A glycine set within a helix leaves a gap where a side chain would normally stand, and the starting antibody Fv gathers aromatic rings around it. The target is a YbjN domain-containing protein from Corynebacterium. All structures here are computed, and every effect on binding is a prediction rather than a measurement.

Target: MRAINLARVATAFKNIGVETELDSNQLNIIQLRVPIAASVESGQLLVLAADWDLELDNTPELQRDLFFRINDFHRKYTRIKIAMDTENEHAVLSFFDVISCHPGLSDSLLELTLQSSLGGLIHAAYELSSQIPGADVSPAPTTEWGGV

Starting design: VH: EVQLVESGPALVKPTQTLTLTCSFSGFSDDLDGMYVSWIRQPPGKALEWLALINLDENSRYITYSSSLKTRLTISKDTSKSQVVLTMTNMDPVDTATYYCARNGIDDEYFSFYIDLWGRGTLVTVSS VL: QPVLTQPPSASGTPGQRVTISCSGSSSNKVLYGMSWYQQVPGTAPKLLIYGFSLRPSGVPDRFSGSKSATSASLAISGLQSEDEADYYCAATDFADFYPTVFGGGTKLTVL

The predicted pose of the binder on its target:
């Protein structure tokens, strides 16, 4: 079983048709409206993550509402983790999937794992944002990049 | 039993607005995480997805086919177990069987699929 | 709008294995979780396969699904006359966010 590394992840993304750019020690996915990055830690952890600025003031009232909505999401879906930043001026949600790949993955399983993780992150972002009044609830493509 | 039933006019004149109602029954009391789509099929032609809405009481998640977005409105009334589709400015090319459908999301790829279809209702657009 | 391409027709004789392909265009490569539907003429479609290869309860195991990078296949082994129908693939496209993109359909004839 071969350990994963960032080069293998980049190749797997290419094989499933996902374009990425290398930035230091992570791969940024460049064809999606939700900015997602992938990284590998110590050859055993595959991490996919996105930070999403809701473009709403980070008031105590909003934080309280987000707390309950995130908790409710976690009760329904156990894989994708969502956290909120309580100190930013805007409400920012962090979505991430951490996958233990010890002792490694086959190429085909790595490709399936990346597809599954991307789908989960994108679905979580879309579903949670649709529940928040005044947020940009349509992560639909803009006319400028990747969309029509 | 779990059912979806489409209702609406069988005949619509060009330029008129079509309103279709999907009545659902036998679903669980907790509608969270459930979705309904509208799909159409012109006679002898392929299936075409039109719109999707979630059934969650405390949120609205709506998407439309990009080519038809300006003509479509989807809404829900969960107290009546109904989803409603409105399509404006009907044209003879919109003649089709219209289906109401329930979507699931698979656990592995988080993609939508359709696990239950209504029987469909034929809508003819002619003068 | 995303496009899924299927052959317009396929045929086989009873007992044969038939494969129907479904592929995305080069411009919409982020296809997730292919599903397959059988439509007997005059009826609503019925789910055969979801998540590329998962079979719901009640669908015979002679129906199977598989995938490659941007495409998928439905295979029907032990072909029977009752399998004569139209078959549709569908996928979710998260790049442009289409919950369901249908292929054009394949008419299967059992000779």
């Amino acid at each position: 079983m071969r350990a994963i590394n960032l080069a293998r992840v980049a190749t797997a993304f290419k094989n499933i048709g996902v374009e990425t750019e290398l930035d230091s020690n992570q791969l940024n996915i460049i064809q999606l409206r939700v900015p997602i990055a992938a990284s590998v830690e110590s050859g055993q952890l595959l991490v996919l993550a996105a930070d999403w600025d809701l473009e709403l003031d980070n008031t105590p009232e909003l934080q309280r509402d987000l707390f309950f909505r995130i908790n409710d999401f976690h009760r329904k879906y156990t894989r994708i983790k969502i956290a909120m930043d309580t100190e930013n001026e805007h409400a920012v949600l962090s979505f991430f999937d951490v996958i233990s790949c010890h002792p490694g993955l086959s190429d085909s399983l790595l490709e399936l794992t990346l597809q599954s993780s991307l789908g989960g992150l994108i679905h979580a972002a879309y579903e949670l944002s649709s529940q928040i009044p005044g947020a940009d609830v349509s992560p639909a493509p803009t006319t400028e990049w990747g969309g029509v | 039993e779990v059912q979806l039933v489409e209702s609406g006019p069988a005949l619509v004149k060009p330029t008129q607005t079509l309103t279709l109602t999907c009545s659902f029954s036998g679903f669980s009391d907790d509608l969270d995480g459930m979705y309904v789509s509208w799909i159409r099929q012109p006679p002898g032609k392929a299936l075409e997805w039109l719109a999707l809405i979630n059934l969650d009481e405390n949120s609205r998640y709506i998407t439309y086919s990009s080519s038809l977005k300006t003509r479509l409105t989807i809404s829900k009334d969960t107290s009546k177990s109904q989803v409603v589709l409105t399509m404006t400015n009907m044209d003879p090319v919109d003649t089709a069987t219209y289906y109401c459908a329930r979507n699931g999301i698979d656990d592995e790829y988080f993609s939508f699929y359709i696990d239950l279809w209504g029987r469909g209702t034929l809508v003819t657009v002619s003068s | 709008q995303p496009v899924l391409t299927q052959p317009p027709s396929a045929s086989g004789t009873p007992g044969q294995r038939v494969t129907i392909s479904c592929s995305g265009s080069s411009s919409n490569k982020v296809l997730y979780g292919m599903s397959w539907y059988q439509q007997v003429p005059g009826t609503a479609p019925k789910l055969l396969i979801y998540g590329f290869s998962l079979r719901p309860s009640g669908v015979p195991d002679r129906f199977s699904g598989s995938k490659s990078a941007t495409s998928a296949s439905l295979a029907i082994s032990g072909l029977q006359s009752e399998d004569e129908a139209d078959y549709y693939c569908a996928a979710t496209d998260f790049a442009d966010f289409y919950p369901t993109v249908f292929g054009g359909g394949t008419k299967l004839t059992v000779l």

Numbering runs sequentially along each chain. Binder residues are labelled heavy or light, and unlabelled residues belong to the target. The glycine is G119, covered by heavy F110, light Y32 and light F94. Farther along the helix, heavy Y35 hydrogen-bonds to E127. Each round edits the best design so far, called the template.

In round 1, the variant with heavy S59->K and light L31->G loses to the template on predicted affinity. The serine in CDR-H2 rests against Q131, while the leucine in CDR-L1 only grazes Q115. The variant has no reliable modelled pose, so its contacts cannot explain the loss.

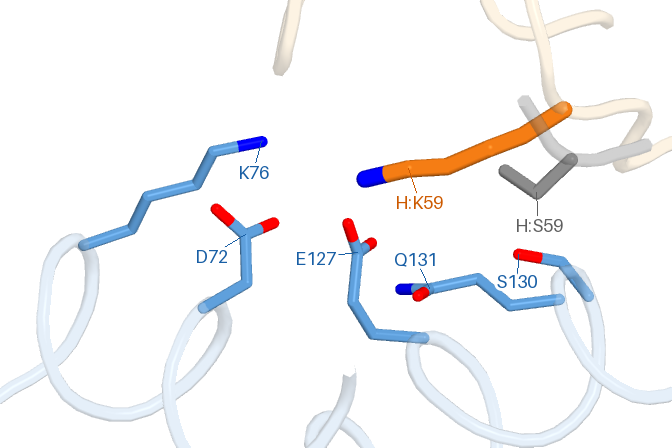
Heavy S59->K near K76, S130 and Q131, with the old side chain gray, the new one orange and target residues blue. Throughout, dashed lines are the polar contacts of just the one model drawn; the description keeps to bonds found in a majority of the models.

Round 2 examines heavy F110->G with light F97->W, and predicted binding is diminished. Heavy F110 in CDR-H3 lies over R79, G119 and G120, and light F97 in CDR-L3 meets Y126. No dependable pose emerges, but removing a ring plausibly empties the space over the glycines, and tryptophan may also fit poorly.

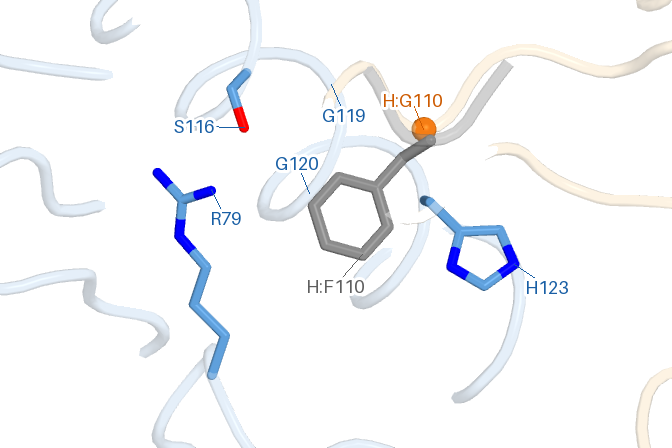
Heavy F110->G laid onto the earlier pose, near R79, G119 and G120.

In round 3, light V30->G and light L31->F are expected to make the binder stick less tightly. Glycine removes the side chain that touches Q31, and phenylalanine adds bulk beside it. With the pose uncertain, either could be responsible.

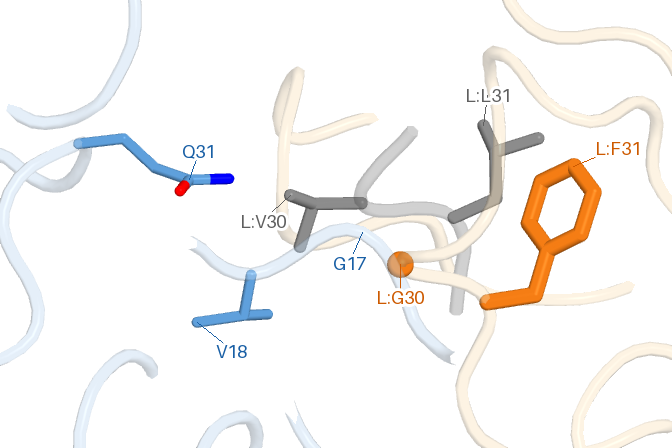
Light V30->G and L31->F with G17, V18 and Q31.

With light L31->S and light F94->Q in round 4, the design is predicted to bind worse. Light F94 in CDR-L3 covers G119 and I122, a nonpolar patch that probably suits an amide poorly. This remains an inference, since the variant cannot be placed with confidence.

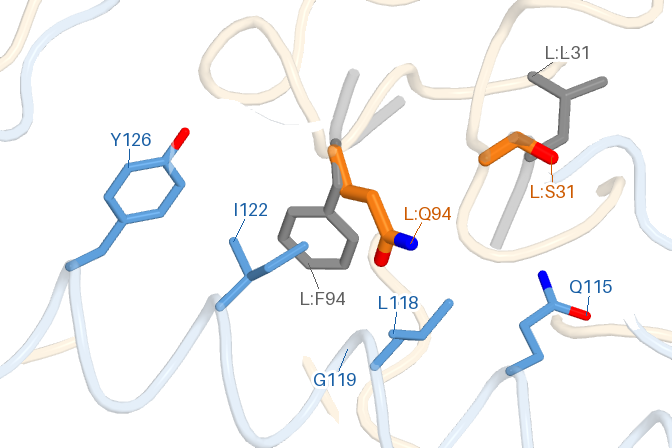
Light F94->Q and L31->S near Q115, G119 and I122.

For modelled binding, round 5's pairing of heavy R60->K and light L31->Q is detrimental. The original residues only brush S130 and Q115, respectively, and lysine preserves the charge. No trustworthy pose is available to explain the result.

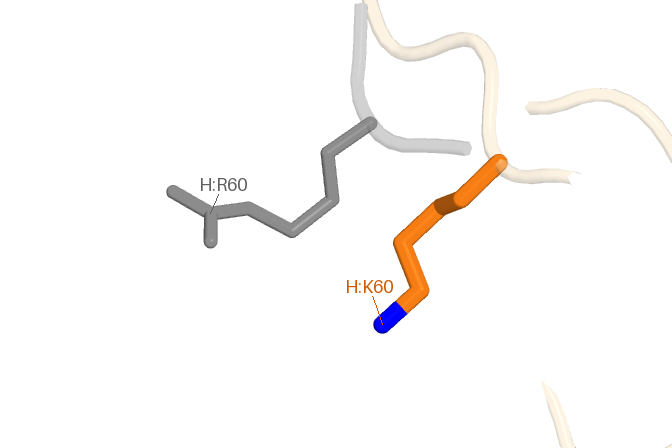
Heavy R60->K, with no target residue close enough to draw.

Round 6's variant, heavy D32->H with heavy F110->A, falls behind the template on computed affinity. The CDR-H1 aspartate lies against K76 but also near the like-charged D72, so replacing it could cut either way. The pose is again unresolved, although alanine, like glycine, would leave most of the phenylalanine's space unfilled.

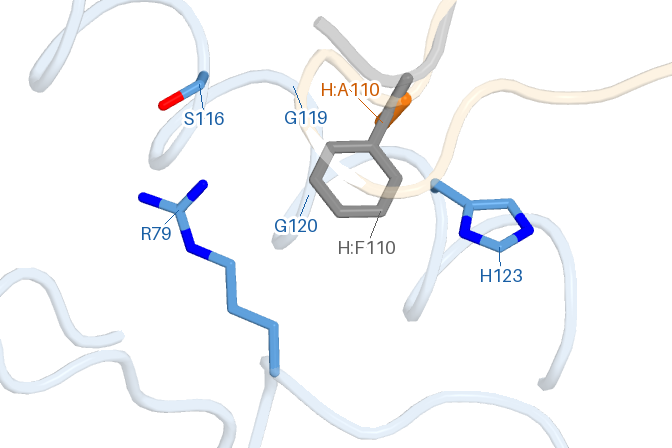
Heavy F110->A near R79, G119 and G120.

Round 7 tests heavy D107->P alone, and predicted binding weakens. The aspartate has no persistent target contact in this template, and the variant has no convincing pose. Proline restricts the backbone and removes its amide hydrogen, which may disturb CDR-H3.

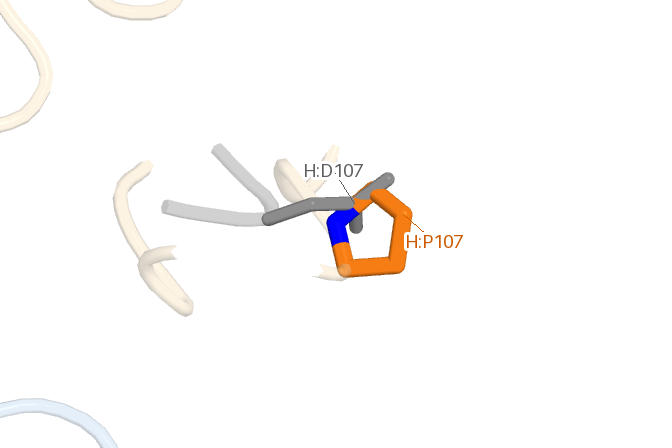
Heavy D107->P, with no target residue within drawing range.

In round 8, light F52->N makes the binder stick more tightly in the model. Neither residue at this CDR-L2 position keeps contact with the target, but heavy Y109 moves its packing from L112 to S116. The benefit is presumably indirect, and the edit enters the template.

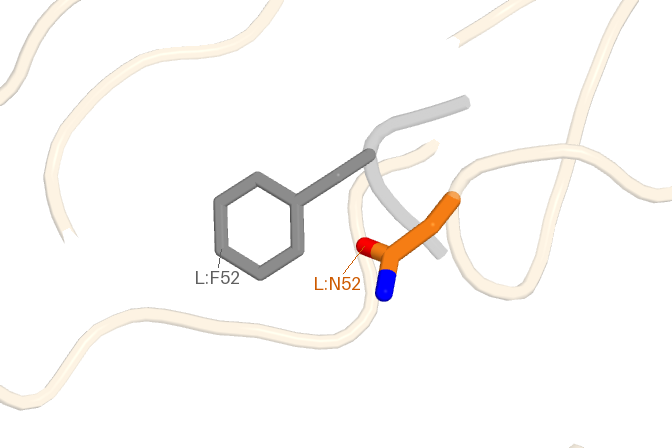
Light F52->N, with no target residue near enough to show.

Round 9 brings heavy Y61->H and light D96->R, and the design is predicted to bind far better. Where tyrosine only skims Y126 and S130, the smaller histidine packs against Y126 and hydrogen-bonds to E127. Light position 96 makes no lasting target contact before or after, although the charge reversal could suit an acidic target.

The rest of CDR-H2 also engages. Heavy N54 hydrogen-bonds to E127, heavy S59 to S130 and heavy R60 to the backbone of S129. Heavy D56 no longer sits close to the like charge of E127, while heavy E108 gives up a backbone bond to S116. Both edits are carried forward, and their shares of the gain cannot be separated.

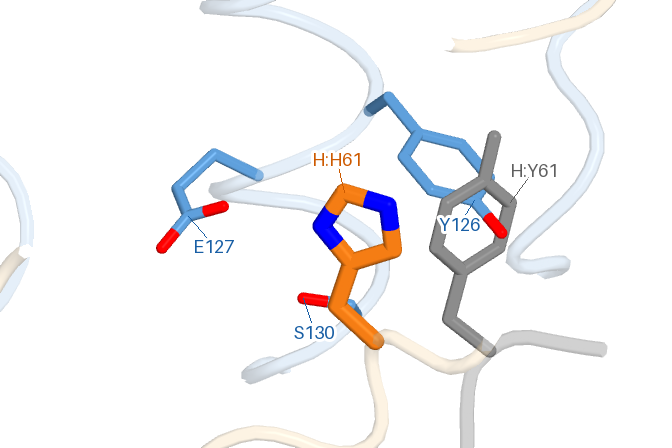
Heavy Y61->H with Y126, E127 and S130.

In round 10, heavy R60->N is detrimental to predicted binding. In the current template, arginine hydrogen-bonds to the backbone of S129, S130, I132 and A135, where the helix gives way to a loop. Its long, positive side chain suits the carbonyls exposed at a helix end, which asparagine is probably too short to reach. These contacts vanish, the pose shifts, and heavy N54 and S59 lose their bonds as well.

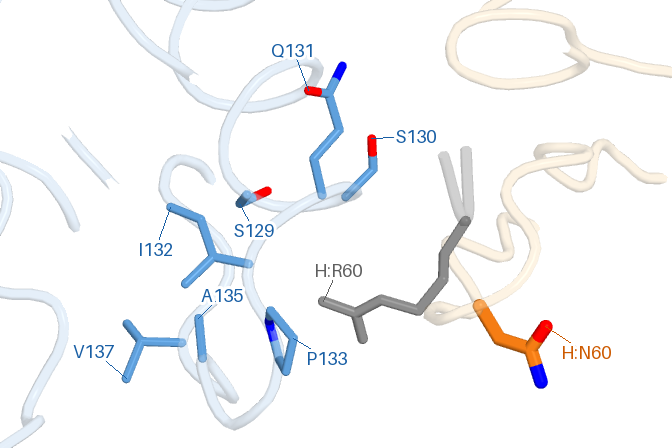
Heavy R60->N near S129, S130, I132 and A135.

Round 11's heavy D30->G variant roughly ties with the template on predicted affinity and is not kept. This CDR-H1 position has no stable target contact in either form. The bonds from heavy N54 and H61 to E127 disappear, suggesting that they are not essential.

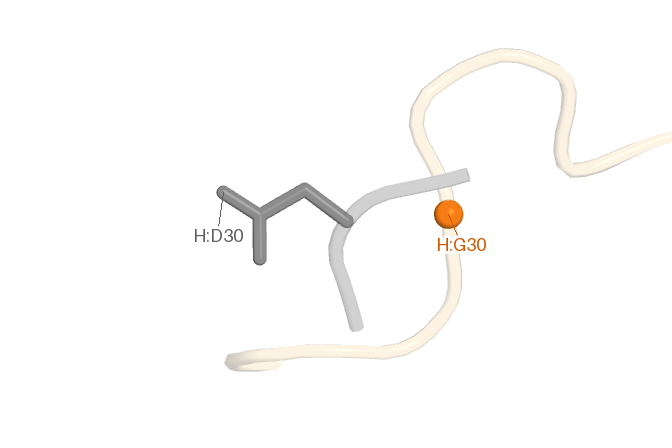
Heavy D30->G with the old binder laid onto the new pose and no target residue close enough to draw.

Round 12 examines heavy D107->S with light F97->R, and computed binding is reduced. The aspartate by now packs on Y77 and hydrogen-bonds to T78, whereas serine only grazes R79. Arginine retains the phenylalanine's contact with Y126 but not with P139, and heavy H61 loses its hold on Y126 and E127. Either edit could account for the decline.

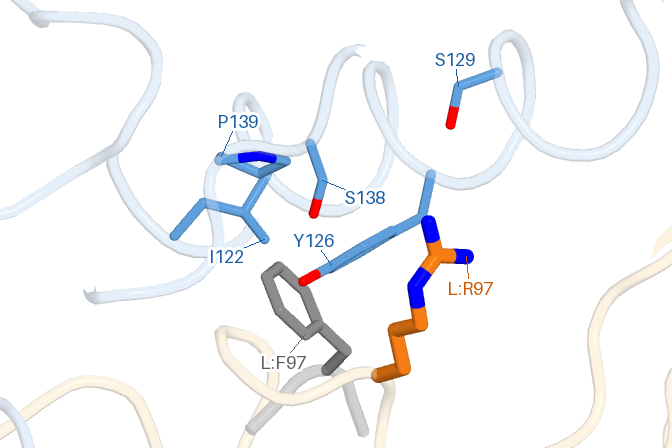
Light F97->R near I122, Y126 and P139.

In round 13, heavy N58->E and heavy R60->T are expected to make the binder stick far less tightly. The asparagine's faint contacts with R69, S130 and Q131 disappear, and threonine keeps none of the arginine's backbone bonds. This agrees with round 10, although the glutamate may add to the cost.

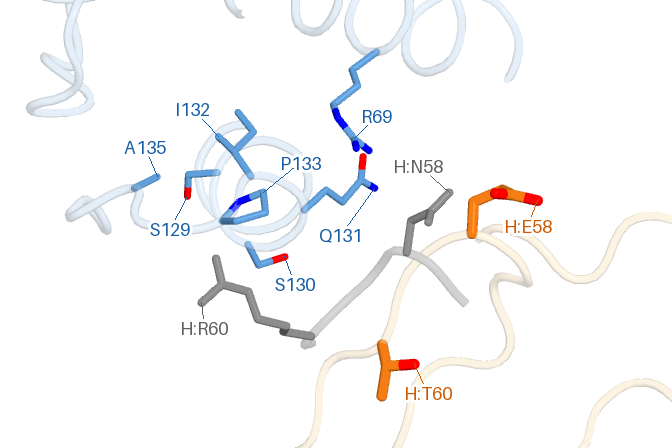
Heavy R60->T and N58->E near R69, S129, S130, I132 and A135.

With heavy E108->N in round 14, the design binds worse in the model. Both residues make a backbone hydrogen bond to R79, so the contacts do not explain the difference. Losing a negative charge near that arginine is one possibility.

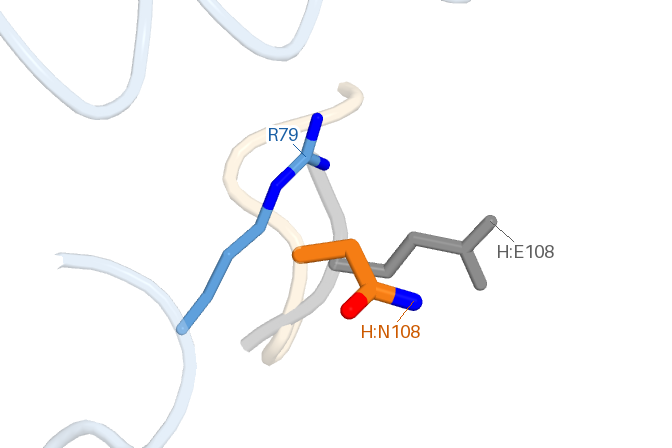
Heavy E108->N beside R79.

For predicted binding, round 15's heavy S59->H and heavy Y109->H are strongly detrimental. Histidine at heavy 59 rests on Q131 instead of bonding to S130, and at heavy 109 it scarcely reaches S116, where tyrosine packs. The pose moves and heavy R60 loses its bond to S129, so the damage appears to spread beyond the edited positions.

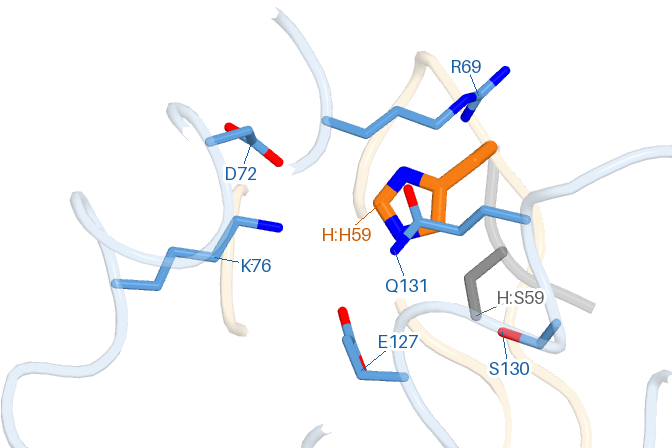
Heavy S59->H near E127, S130 and Q131.

In round 16, the variant with light V30->L and light F94->L beats the template on predicted affinity. Valine only brushes I16, G17 and Q115, whereas the longer leucine packs against V18 and W145. At light 94, phenylalanine by now covers just G119, while leucine also reaches L118, I122 and W145. Branched aliphatic side chains seem to fit this hydrophobic patch well, and the two edits join the template together.

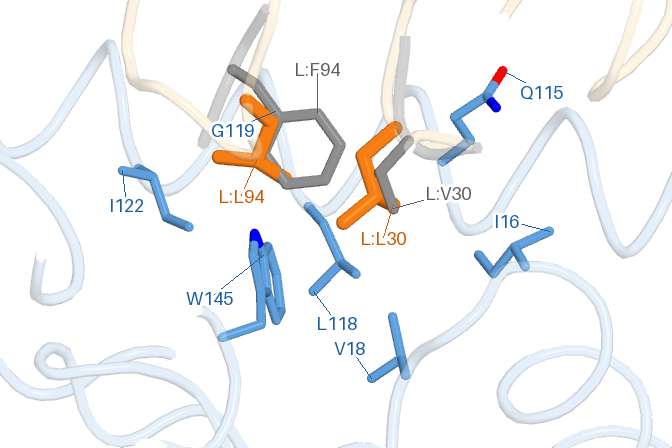
Light F94->L and V30->L with V18, L118, G119, I122 and W145.

Round 17 examines heavy S59->T with light L31->F, and modelled binding is greatly diminished. Threonine keeps a hydroxyl yet trades the S130 bond for packing on Q131, and neighbouring heavy R60 loses bonds to S129, S130 and I132. Phenylalanine gives up the leucine's backbone bond to Q115. Crowding at either position is a plausible cause.

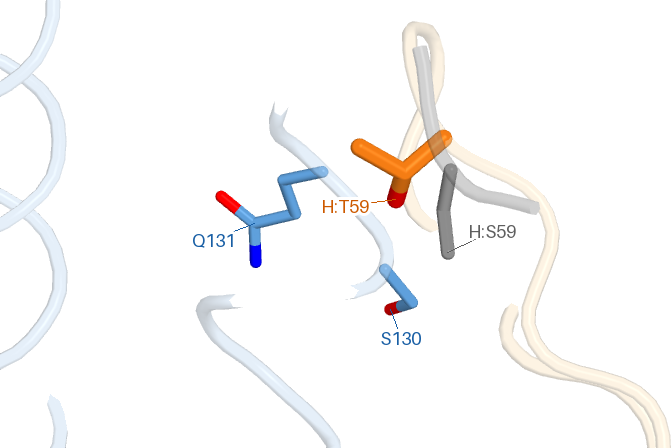
Heavy S59->T beside S130 and Q131.

The best design overall is that of round 16, carrying heavy Y61->H and light V30->L, F52->N, F94->L and D96->R. It has a confidently modelled interface and is predicted to bind far better than the start.

Final design: VH: EVQLVESGPALVKPTQTLTLTCSFSGFSDDLDGMYVSWIRQPPGKALEWLALINLDENSRHITYSSSLKTRLTISKDTSKSQVVLTMTNMDPVDTATYYCARNGIDDEYFSFYIDLWGRGTLVTVSS VL: QPVLTQPPSASGTPGQRVTISCSGSSSNKLLYGMSWYQQVPGTAPKLLIYGNSLRPSGVPDRFSGSKSATSASLAISGLQSEDEADYYCAATDLARFYPTVFGGGTKLTVL

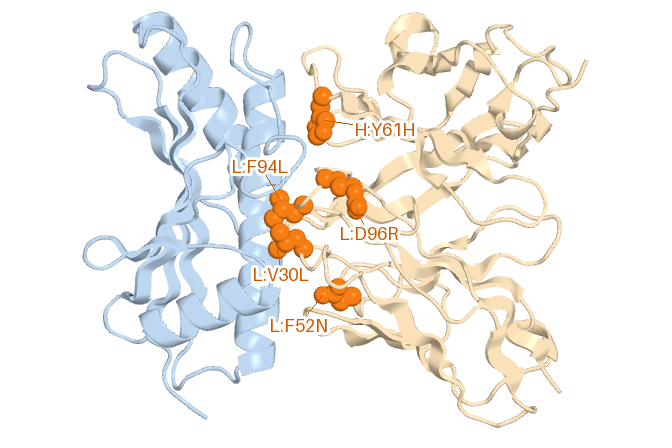
The final complex, with the target pale blue, the binder pale orange and side chains that differ from the start as orange spheres.

The predictions favor a binder that covers the helix around G119 with nonpolar side chains and secures its end with hydrogen bonds. Leucines at light 30 and 94 share W145. Aromatic residues supply much of the remaining cover, with light Y32 over G119 and H123, heavy F110 between F73, Y77 and H123, heavy Y109 against R79 and S116, and light F97 against Y126 and P139. At the helix end, the favored arrangement is a small serine at heavy 59, arginine at heavy 60 and histidine at heavy 61, with heavy Y35 bonding to E127. Away from direct contact, asparagine is preferred at light 52, and arginine at light 96 accompanies the largest gain.

The clearest edits to avoid, each tested alone, are asparagine at heavy 60 or 108 and proline at heavy 107. Enlarging heavy S59, shrinking heavy F110 and replacing light L31 or F97 also accompany predicted losses every time, although always alongside a second edit.